# Designing a minibinder for a Streptomyces ALF repeat-containing protein

The target is an ALF repeat-containing protein from Streptomyces: MLAVLADKNSGEIVREAARKALDGTPEDMRRFLDHGLSVARLTDDRLRASRLASAGGPTVKEMAREALRGSEEDLRRFLDEGQHFARLTDYRISVTRIGGAGGPEAKAKVKAGANAGKK

The starting binder is: SFAEKVDRIFLFAVRSGNPDVQDKTLADLQALSKDPGLSKKQREQAEEYSLALEPTIPTLKAQIALDNQ

Predicted structure:
């Protein structure tokens, strides 16, 4: 129980469930460790992916949405590894988008500005 | 913000420990994901949270059945 609460990777759903189990009986703690912990971890993982999709750049959002549709293993891999690669990709997109835009719509906008005398 | 509102609705449903609340919340999130009165970003945020909530419901029901043994 204390190891779960001390783990900085434990999310808010895990921590709340662990505290509730600590306030309960030894049976409550056993049920949490045997079943509730894994459910709470999956719920926290899904919540994290949803927050990343809402707050992240385009690659982070796309990969988070794919992870939410995928397996529990896909979701874990995205949270542990894939999100960092997605952030690097979004950083590269941001750096190459001088003038605040990128992708096909942004390229069209830059072209129109150049023709209109952006100079 | 809309993102904060759907996050709060999700957390309330999960924390309730009540599958009827979760079923209703899922239906609400799915309706929002298809609401033409919302922006594309808002519809996608609602969809993301619906994808996050949907798998918890059968797991919660199974846990309640185990607790009732």
């Amino acid at each position: 129980m204390l190891a779960v609460l001390a783990d900085k990777n434990s999310g808010e759903i895990v921590r709340e469930a662990a505290r509730k189990a600590l306030d309960g009986t030894p049976e409550d703690m056993r049920r949490f460790l045997d079943h509730g912990l894994s459910v709470a971890r999956l719920t926290d993982d899904r919540l994290r992916a949803s927050r990343l999709a809402s707050a992240g750049g385009p690659t982070v959002k796309e990969m988070a949405r794919e992870a939410l549709r995928g397996s529990e293993e896909d979701l874990r891999r995205f949270l542990d590894e894939g999100q960092h690669f997605a952030r690097l990709t979004d950083y590269r997109i941001s750096v190459t988008r001088i003038g605040g835009a990128g992708g096909p719509e942004a390229k069209a906008k830059v072209k129109a500005g150049a023709n209109a005398g952006k100079k | 913000s809309f993102a904060e509102k759907v996050d709060r609705i999700f957390l309330f449903a999960v924390r309730s420990g009540n599958p009827d609340v979760q079923d209703k919340t899922l239906a609400d999130l799915q309706a929002l994901s298809k609401d033409p009165g919302l922006s594309k970003k808002q519809r996608e945020q609602a969809e993301e949270y619906s994808l996050a909530l949907e798998p918890t419901i059968p797991t919660l029901k199974a846990q309640i059945a185990l607790d009732n043994q």

Every structure and effect on binding described here is a computed prediction, not a measurement.

## 1. p.Phe10Arg

Is the binder swap p.Phe10Arg predicted to strengthen or weaken the complex with the target?

It weakens the modelled complex greatly, so the starting binder remains the parent sequence, the best so far. Phe10, in the binder's first helix, rests against target Thr43 and Leu47. With arginine there, the binder cannot be placed reliably. A positive charge probably suits neither this largely nonpolar patch nor the arginine-rich target helix around it.

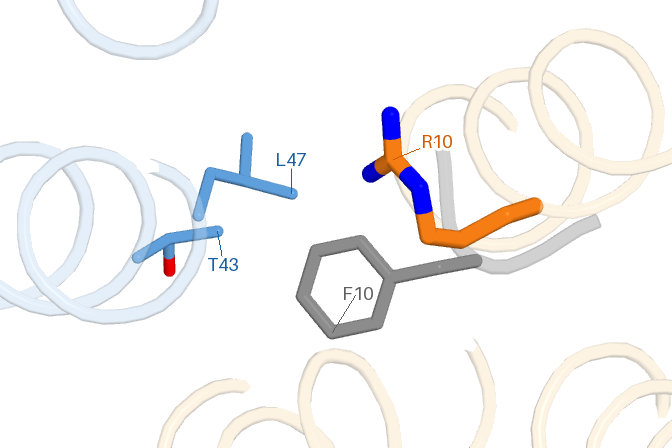
The p.Phe10Arg swap, with the old side chain in gray, the new one in orange and target Thr43 and Leu47 in blue. These views use one predicted model apiece and draw its polar contacts as dashes; a bond that most other predictions lack is treated as absent in the text.

## 2. p.Pro55Tyr

Does p.Pro55Tyr make the binder–target association less stable?

No, predicted stability is about the same, and the parent sequence stays. Pro55, in the binder's third helix, lies against target Arg46. Tyrosine keeps that contact, adds a backbone hydrogen bond to it and reaches target Leu68 and Arg69. Elsewhere, binder Glu47 loses its salt bridge to target Arg69, so gains and losses may cancel.

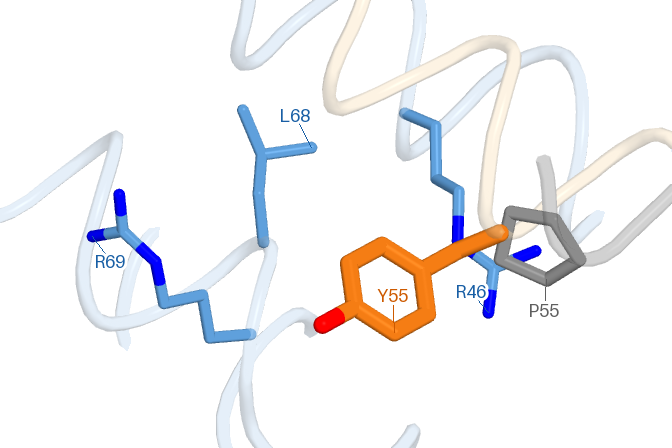
The p.Pro55Tyr swap beside target Arg46, Leu68 and Arg69.

## 3. p.Glu48Leu and p.Thr59Asn

If the binder carried p.Glu48Leu and p.Thr59Asn, would its binding to the target get stronger?

Yes, it is predicted to get stronger, and this design becomes the parent sequence. In the third helix, Leu48 gives up glutamate's salt bridge to target Arg65, but still nestles against target Ala53 and Arg65 and keeps the backbone hydrogen bond to target Ser50. Asn59 touches target Val39, as threonine did. Leucine may better match the alanine and the arginine's hydrocarbon stem, though neither swap can be credited alone.

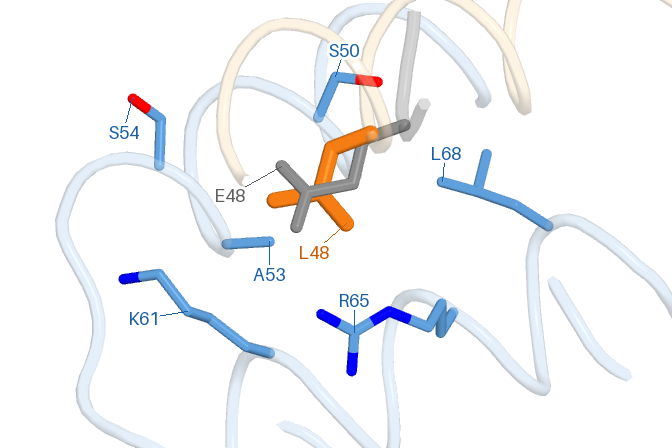
The p.Glu48Leu swap among target Ser50, Ala53, Ser54, Lys61, Arg65 and Leu68.

## 4. p.Leu51Asp and p.Ala52Val

Do p.Leu51Asp and p.Ala52Val strengthen or weaken the complex?

They weaken it sharply in the prediction and are dropped. Binder Leu51 lies against target Arg65, Leu68 and Arg69, whereas aspartate finds no lasting partner. Binder Ala52 touches target Arg46, but valine meets target Leu47 instead, and the binder shifts position. Lost hydrophobic packing, crowding by the branched valine, or both could be responsible.

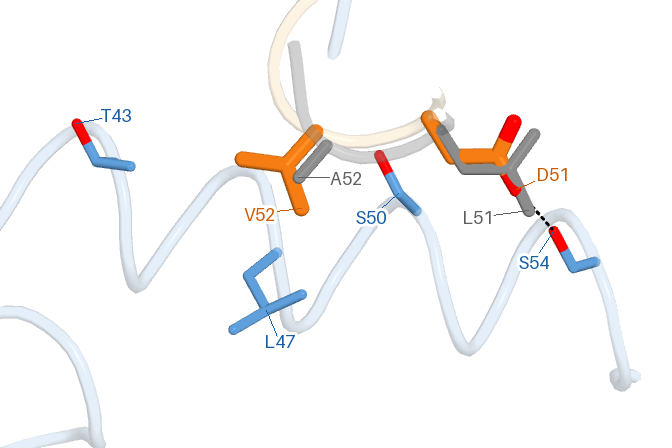
The p.Leu51Asp and p.Ala52Val swaps near target Thr43, Leu47, Ser50 and Ser54, with the old binder laid onto the new pose.

## 5. p.Gly17Glu

Does p.Gly17Glu make the association less stable?

No, the modelled association becomes more stable, and the swap joins Leu48 and Asn59 in the parent sequence. Gly17, in a binder loop, has no persistent contact with the target. Glutamate supplies a negatively charged side chain that forms a salt bridge with target Lys20, the likely source of the gain.

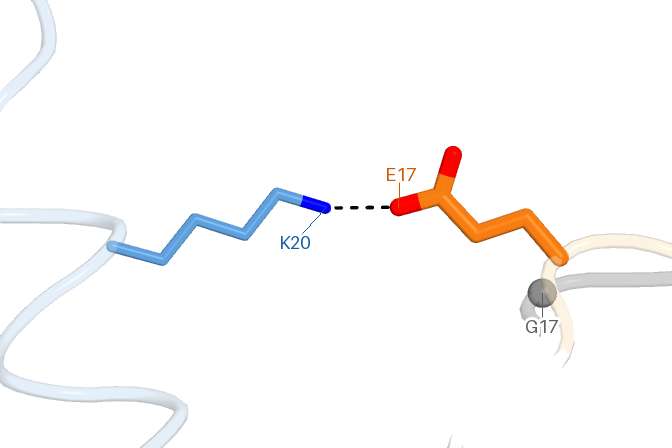
The p.Gly17Glu swap beside target Lys20.

## 6. p.Gln45Arg and p.Tyr49Ile

If the binder carried p.Gln45Arg and p.Tyr49Ile, would it bind more strongly?

No, binding is predicted to weaken greatly, and neither swap is kept. In the third helix, Gln45 hydrogen-bonds to target Ser54. Arginine keeps that bond and adds bonds to target Ser50, but brings its positive charge close to target Arg51. Binder Tyr49 rests on target Ser50, which isoleucine only grazes, and binder Glu17 loses its salt bridge. Repulsion and poorer packing may outweigh the added hydrogen bonds.

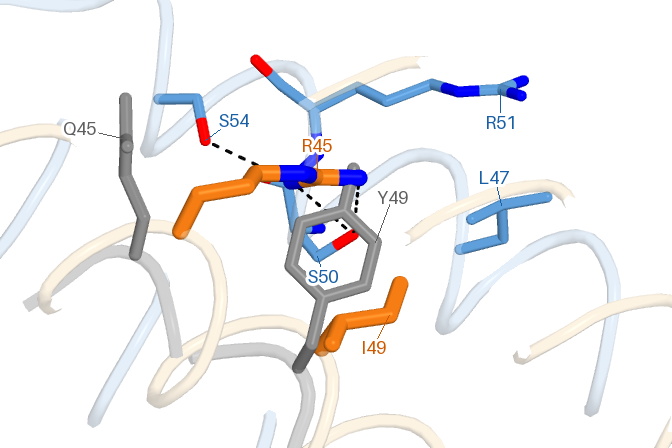
The p.Gln45Arg and p.Tyr49Ile swaps with target Leu47, Ser50, Arg51 and Ser54.

## 7. p.Pro55Gly

Does p.Pro55Gly strengthen or weaken the complex?

It is predicted to do neither, so the parent sequence is unchanged. Glycine retains little of proline's contact with target Arg46, and neighboring binder Thr56 loses its hydrogen bond to that arginine. Since tyrosine and glycine both fare about as well as proline, side-chain size at binder position 55 seems to matter little.

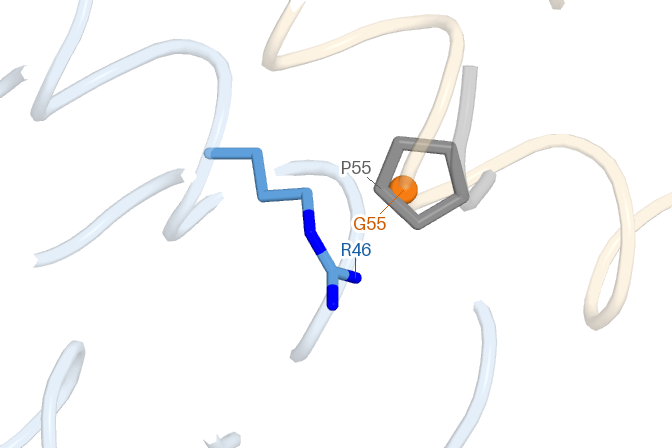
The p.Pro55Gly swap next to target Arg46.

## 8. p.Glu17Gln and p.Leu48Ala

Do p.Glu17Gln and p.Leu48Ala make the association less stable?

Yes, the computed association is far less stable, and the design is set aside. Neutral Gln17 cannot form the salt bridge to target Lys20. Ala48 keeps the backbone hydrogen bond to target Ser50 but loses leucine's packing against target Ala53 and Arg65. Each swap removes a plausible anchor, and this design cannot separate their costs.

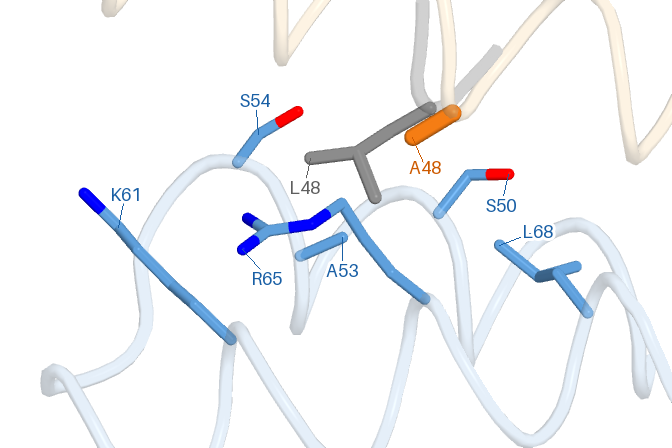
The p.Leu48Ala swap among target Ser50, Ala53, Ser54, Lys61, Arg65 and Leu68.

## 9. p.Glu44Gln

If the binder carried p.Glu44Gln, would binding get stronger?

No, it is expected to become much weaker, so Glu44 stays. At this third-helix position, both side chains only brush target Lys61 and Arg65, so direct contacts do not explain the drop. The negative charge may attract these residues from a distance. Elsewhere, binder Gln45, Leu48 and Thr56 lose hydrogen bonds, while new backbone bonds form to target Arg46.

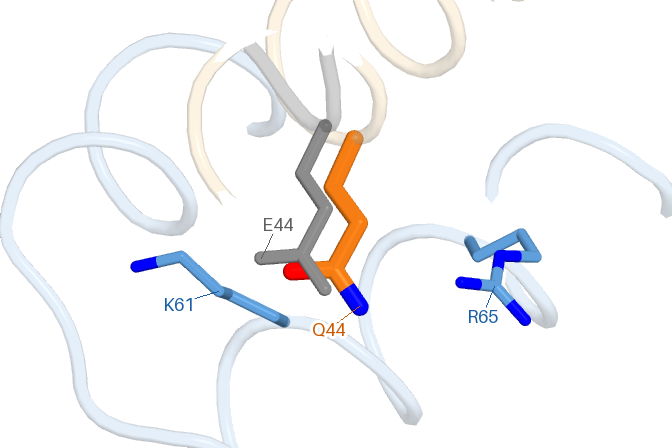
The p.Glu44Gln swap near target Lys61 and Arg65.

## 10. p.Leu11Lys and p.Glu47Lys

Do p.Leu11Lys and p.Glu47Lys strengthen or weaken the complex?

They weaken the predicted complex severely and are discarded. In the parent sequence, Leu11 lightly touches target Glu12, Ile13, Leu47 and Arg51, while Glu47 forms salt bridges with target Arg65 and Arg69. With the lysines, no dependable arrangement emerges. Reversing the charge at binder position 47 plausibly turns attraction into repulsion, though Lys11 may contribute too.

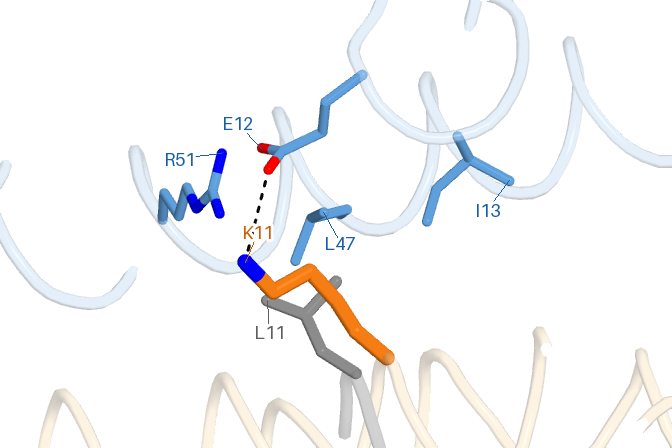
The p.Leu11Lys swap with target Glu12, Ile13, Leu47 and Arg51.

## 11. p.Phe10Thr and p.Leu66Lys

Do p.Phe10Thr and p.Leu66Lys make the association less stable?

No, computed stability is about the same, and the parent sequence stands. Thr10 loses the ring's packing against target Thr43 and Leu47, and Lys66 only skims target His35, where leucine rested. New contacts from binder Leu11, Arg15 and Glu44 may compensate. The ring appears dispensable here, which suggests that Arg10 in design 1 suffers from its charge or length.

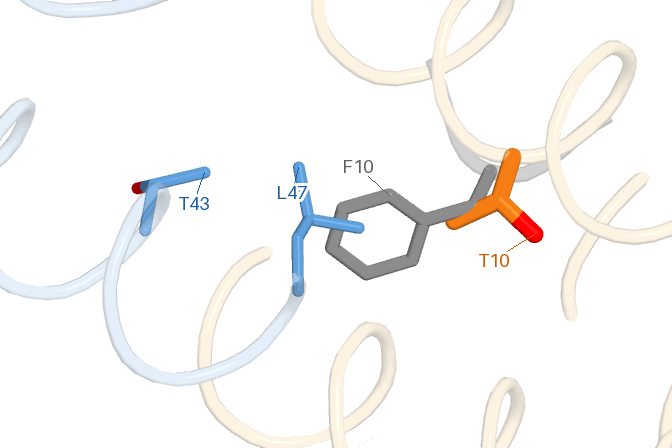
The p.Phe10Thr swap beside target Thr43 and Leu47.

## 12. p.Ala3His and p.Gln45Ala

If the binder carried p.Ala3His and p.Gln45Ala, would it hold the target more tightly?

No, predicted binding stays about the same, and neither swap is carried forward. In the binder's first helix, His3 settles against target Ser54, which alanine hardly reaches. Meanwhile Ala45 gives up glutamine's hydrogen bond to the same serine. Either that bond is worth little or the new contacts make up for it.

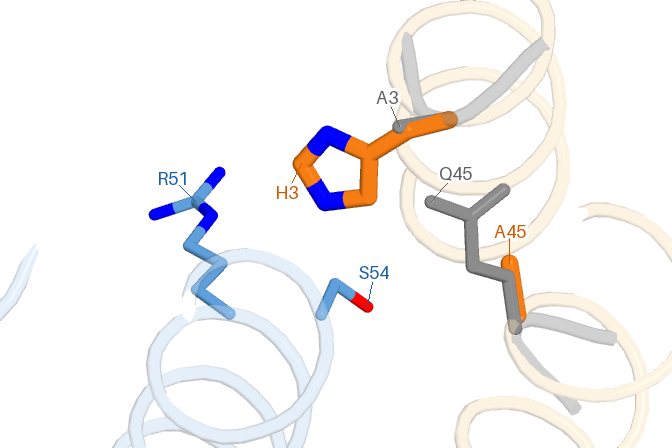
The p.Ala3His and p.Gln45Ala swaps near target Arg51 and Ser54.

## 13. p.Phe10Gln and p.Asn59Thr

Do p.Phe10Gln and p.Asn59Thr strengthen or weaken the complex?

They weaken the modelled complex, so the parent sequence is retained. Gln10 keeps phenylalanine's contact with target Leu47 but not with Thr43. Thr59, the starting residue, touches target Val39 just as asparagine does. Elsewhere, binder Arg15 loses its salt bridge to target Glu12, and binder Leu48 and Thr56 lose hydrogen bonds. These indirect changes may matter, but cannot be assigned to one swap.

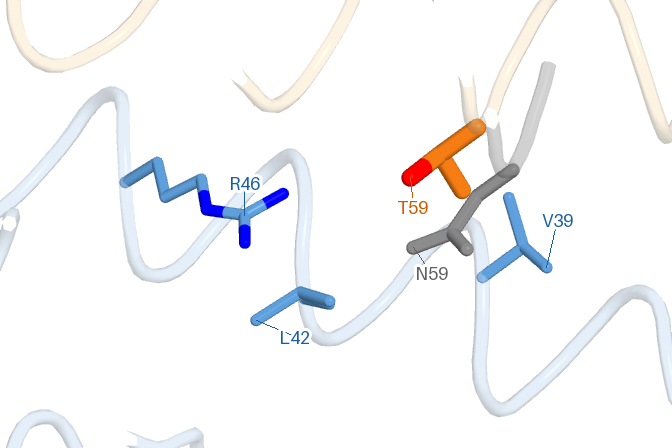
The p.Asn59Thr swap with target Val39, Leu42 and Arg46.

## 14. p.Leu48Ala

Does p.Leu48Ala by itself make the association less stable?

Yes, predicted stability falls steeply, and the swap is rejected. Leucine fits against target Ala53 and Arg65, whereas alanine makes only glancing contact with target Ser50, Ala53 and Leu68. Binder Glu47 also loses its salt bridge to target Arg65. This swap alone could account for the drop in design 8, and it suggests that bulk at position 48 supports neighboring contacts.

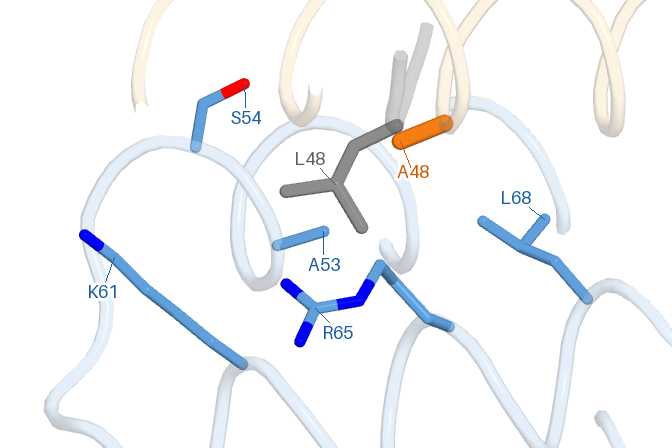
The p.Leu48Ala swap among target Ala53, Ser54, Lys61, Arg65 and Leu68.

## 15. p.Glu47Asp and p.Leu48Lys

If the binder carried p.Glu47Asp and p.Leu48Lys, would binding get stronger?

No, it is predicted to weaken greatly instead, and the parent sequence stays. The binder has no trustworthy placement, so its new contacts are unknown. Aspartate keeps glutamate's charge but may be too short to bridge to target Arg65 and Arg69. Lysine puts a positive charge where leucine lay against target Ala53 and Arg65, probably inviting repulsion.

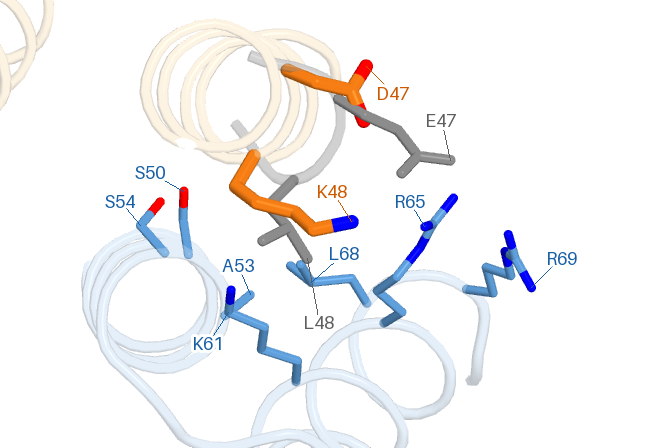
The p.Glu47Asp and p.Leu48Lys swaps with target Ser50, Ala53, Ser54, Lys61, Arg65, Leu68 and Arg69.

## 16. p.Arg15Lys and p.Ala52Lys

Do p.Arg15Lys and p.Ala52Lys strengthen or weaken the complex?

They weaken it greatly in the prediction and are not kept. In the parent sequence, Arg15 forms salt bridges with target Glu12 and Glu16, and Ala52 sits against target Arg46. The new design finds no convincing position. Lys15 preserves the charge, so a long, positive Lys52 beside the target's arginine is the more suspicious change, although neither is tested alone.

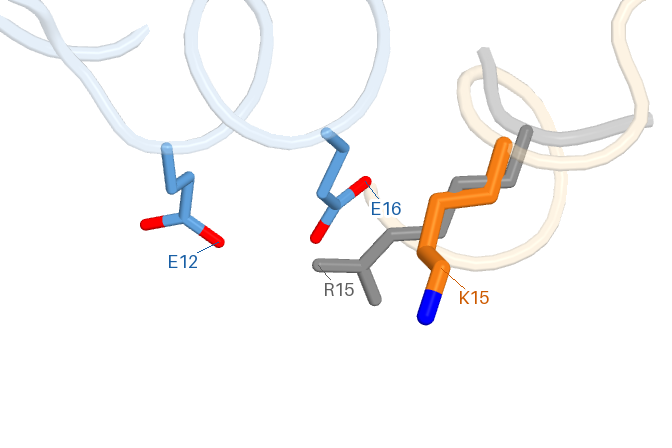
The p.Arg15Lys swap near target Glu12 and Glu16, with the variant laid onto the earlier design's pose.

## 17. p.Ala52Leu and p.Leu60Val

Do p.Ala52Leu and p.Leu60Val make the association less stable?

Yes, the modelled association becomes far less stable, and both swaps are dropped. How this design would sit on the target is unresolved. Binder Leu60 scarcely touches target Val39, while binder Ala52 lies directly against target Arg46, where leucine may not fit. Every larger residue tried at position 52 accompanies a large predicted loss, but always alongside another swap.

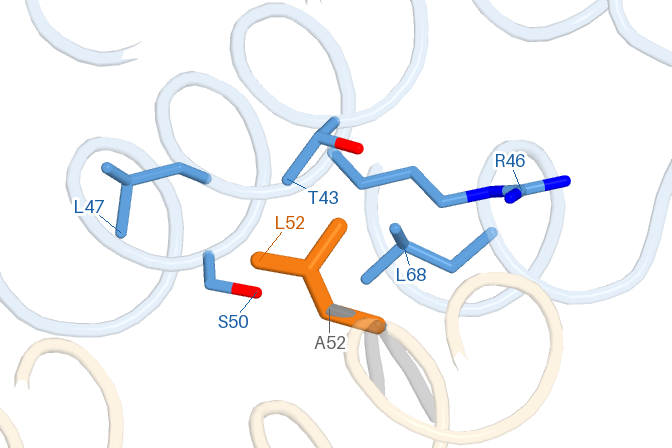
The p.Ala52Leu swap with target Thr43, Arg46, Leu47, Ser50 and Leu68, with the variant laid onto the earlier design's pose.

## 18. p.Leu48Phe and p.Pro55Gly

If the binder carried p.Leu48Phe and p.Pro55Gly, would its binding get stronger?

Yes, it is predicted to get stronger, and this design becomes the parent sequence. Phe48 keeps leucine's contacts and extends its packing to target Ser50, Ser54 and Lys61. Gly55 trades proline's packing against target Arg46 for a backbone hydrogen bond. Because p.Pro55Gly alone changes little in design 7, the broad aromatic ring probably supplies the gain, though the swaps may cooperate.

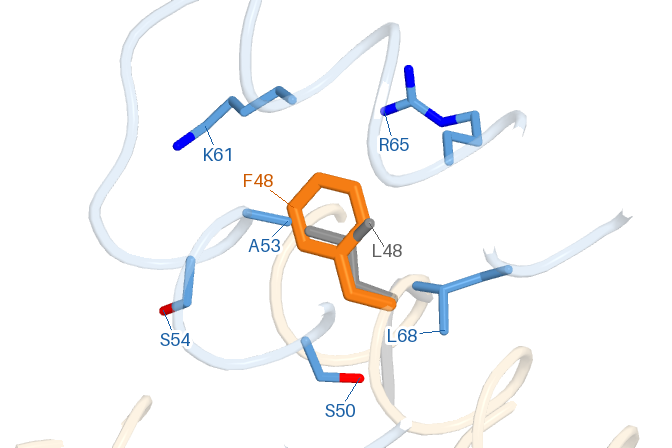
The p.Leu48Phe swap among target Ser50, Ala53, Ser54, Lys61, Arg65 and Leu68.

## What does this target want from a binder?

The best design overall is design 18: SFAEKVDRIFLFAVRSENPDVQDKTLADLQALSKDPGLSKKQREQAEFYSLALEGTIPNLKAQIALDNQ

Relative to the start, it carries p.Gly17Glu, p.Glu48Phe, p.Pro55Gly and p.Thr59Asn. It is predicted to bind far better, with a confidently modelled interface.

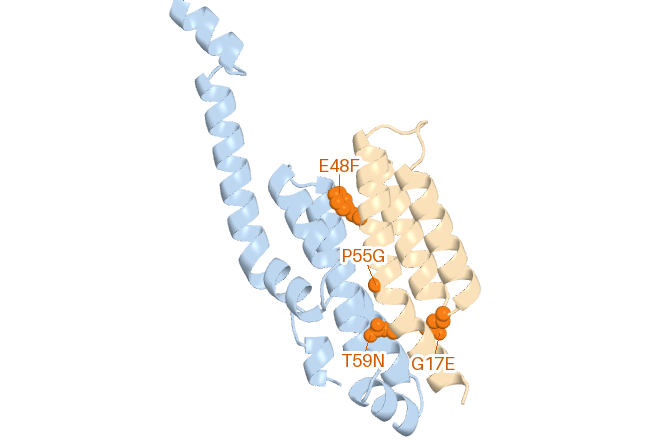
The whole final complex, with the target in pale blue, the binder in pale orange and side chains that differ from the start as orange spheres.

The predictions favor a large hydrophobic side chain at binder position 48, against target Ala53 and Arg65, with phenylalanine in the best design and alanine far worse than leucine. They favor glutamate at binder position 17, facing target Lys20, and at 44, near target Lys61 and Arg65. With less certainty, because the evidence comes from paired swaps, they favor keeping the binder's Glu47 for its salt bridges, Leu51 for hydrophobic packing and a small Ala52 against target Arg46. Binder Arg15 complements target Glu12 and Glu16, though its own contribution is not isolated.

Binder position 55 tolerates very different sizes, and positions 3, 10, 45 and 66 accept some paired swaps. The predictions argue against shrinking position 48, removing the negative charge at 44 and probably enlarging position 52. They also disfavor adding positive charge at binder positions 10, 45, 47, 48 and 52, which face the target's arginine-rich helices.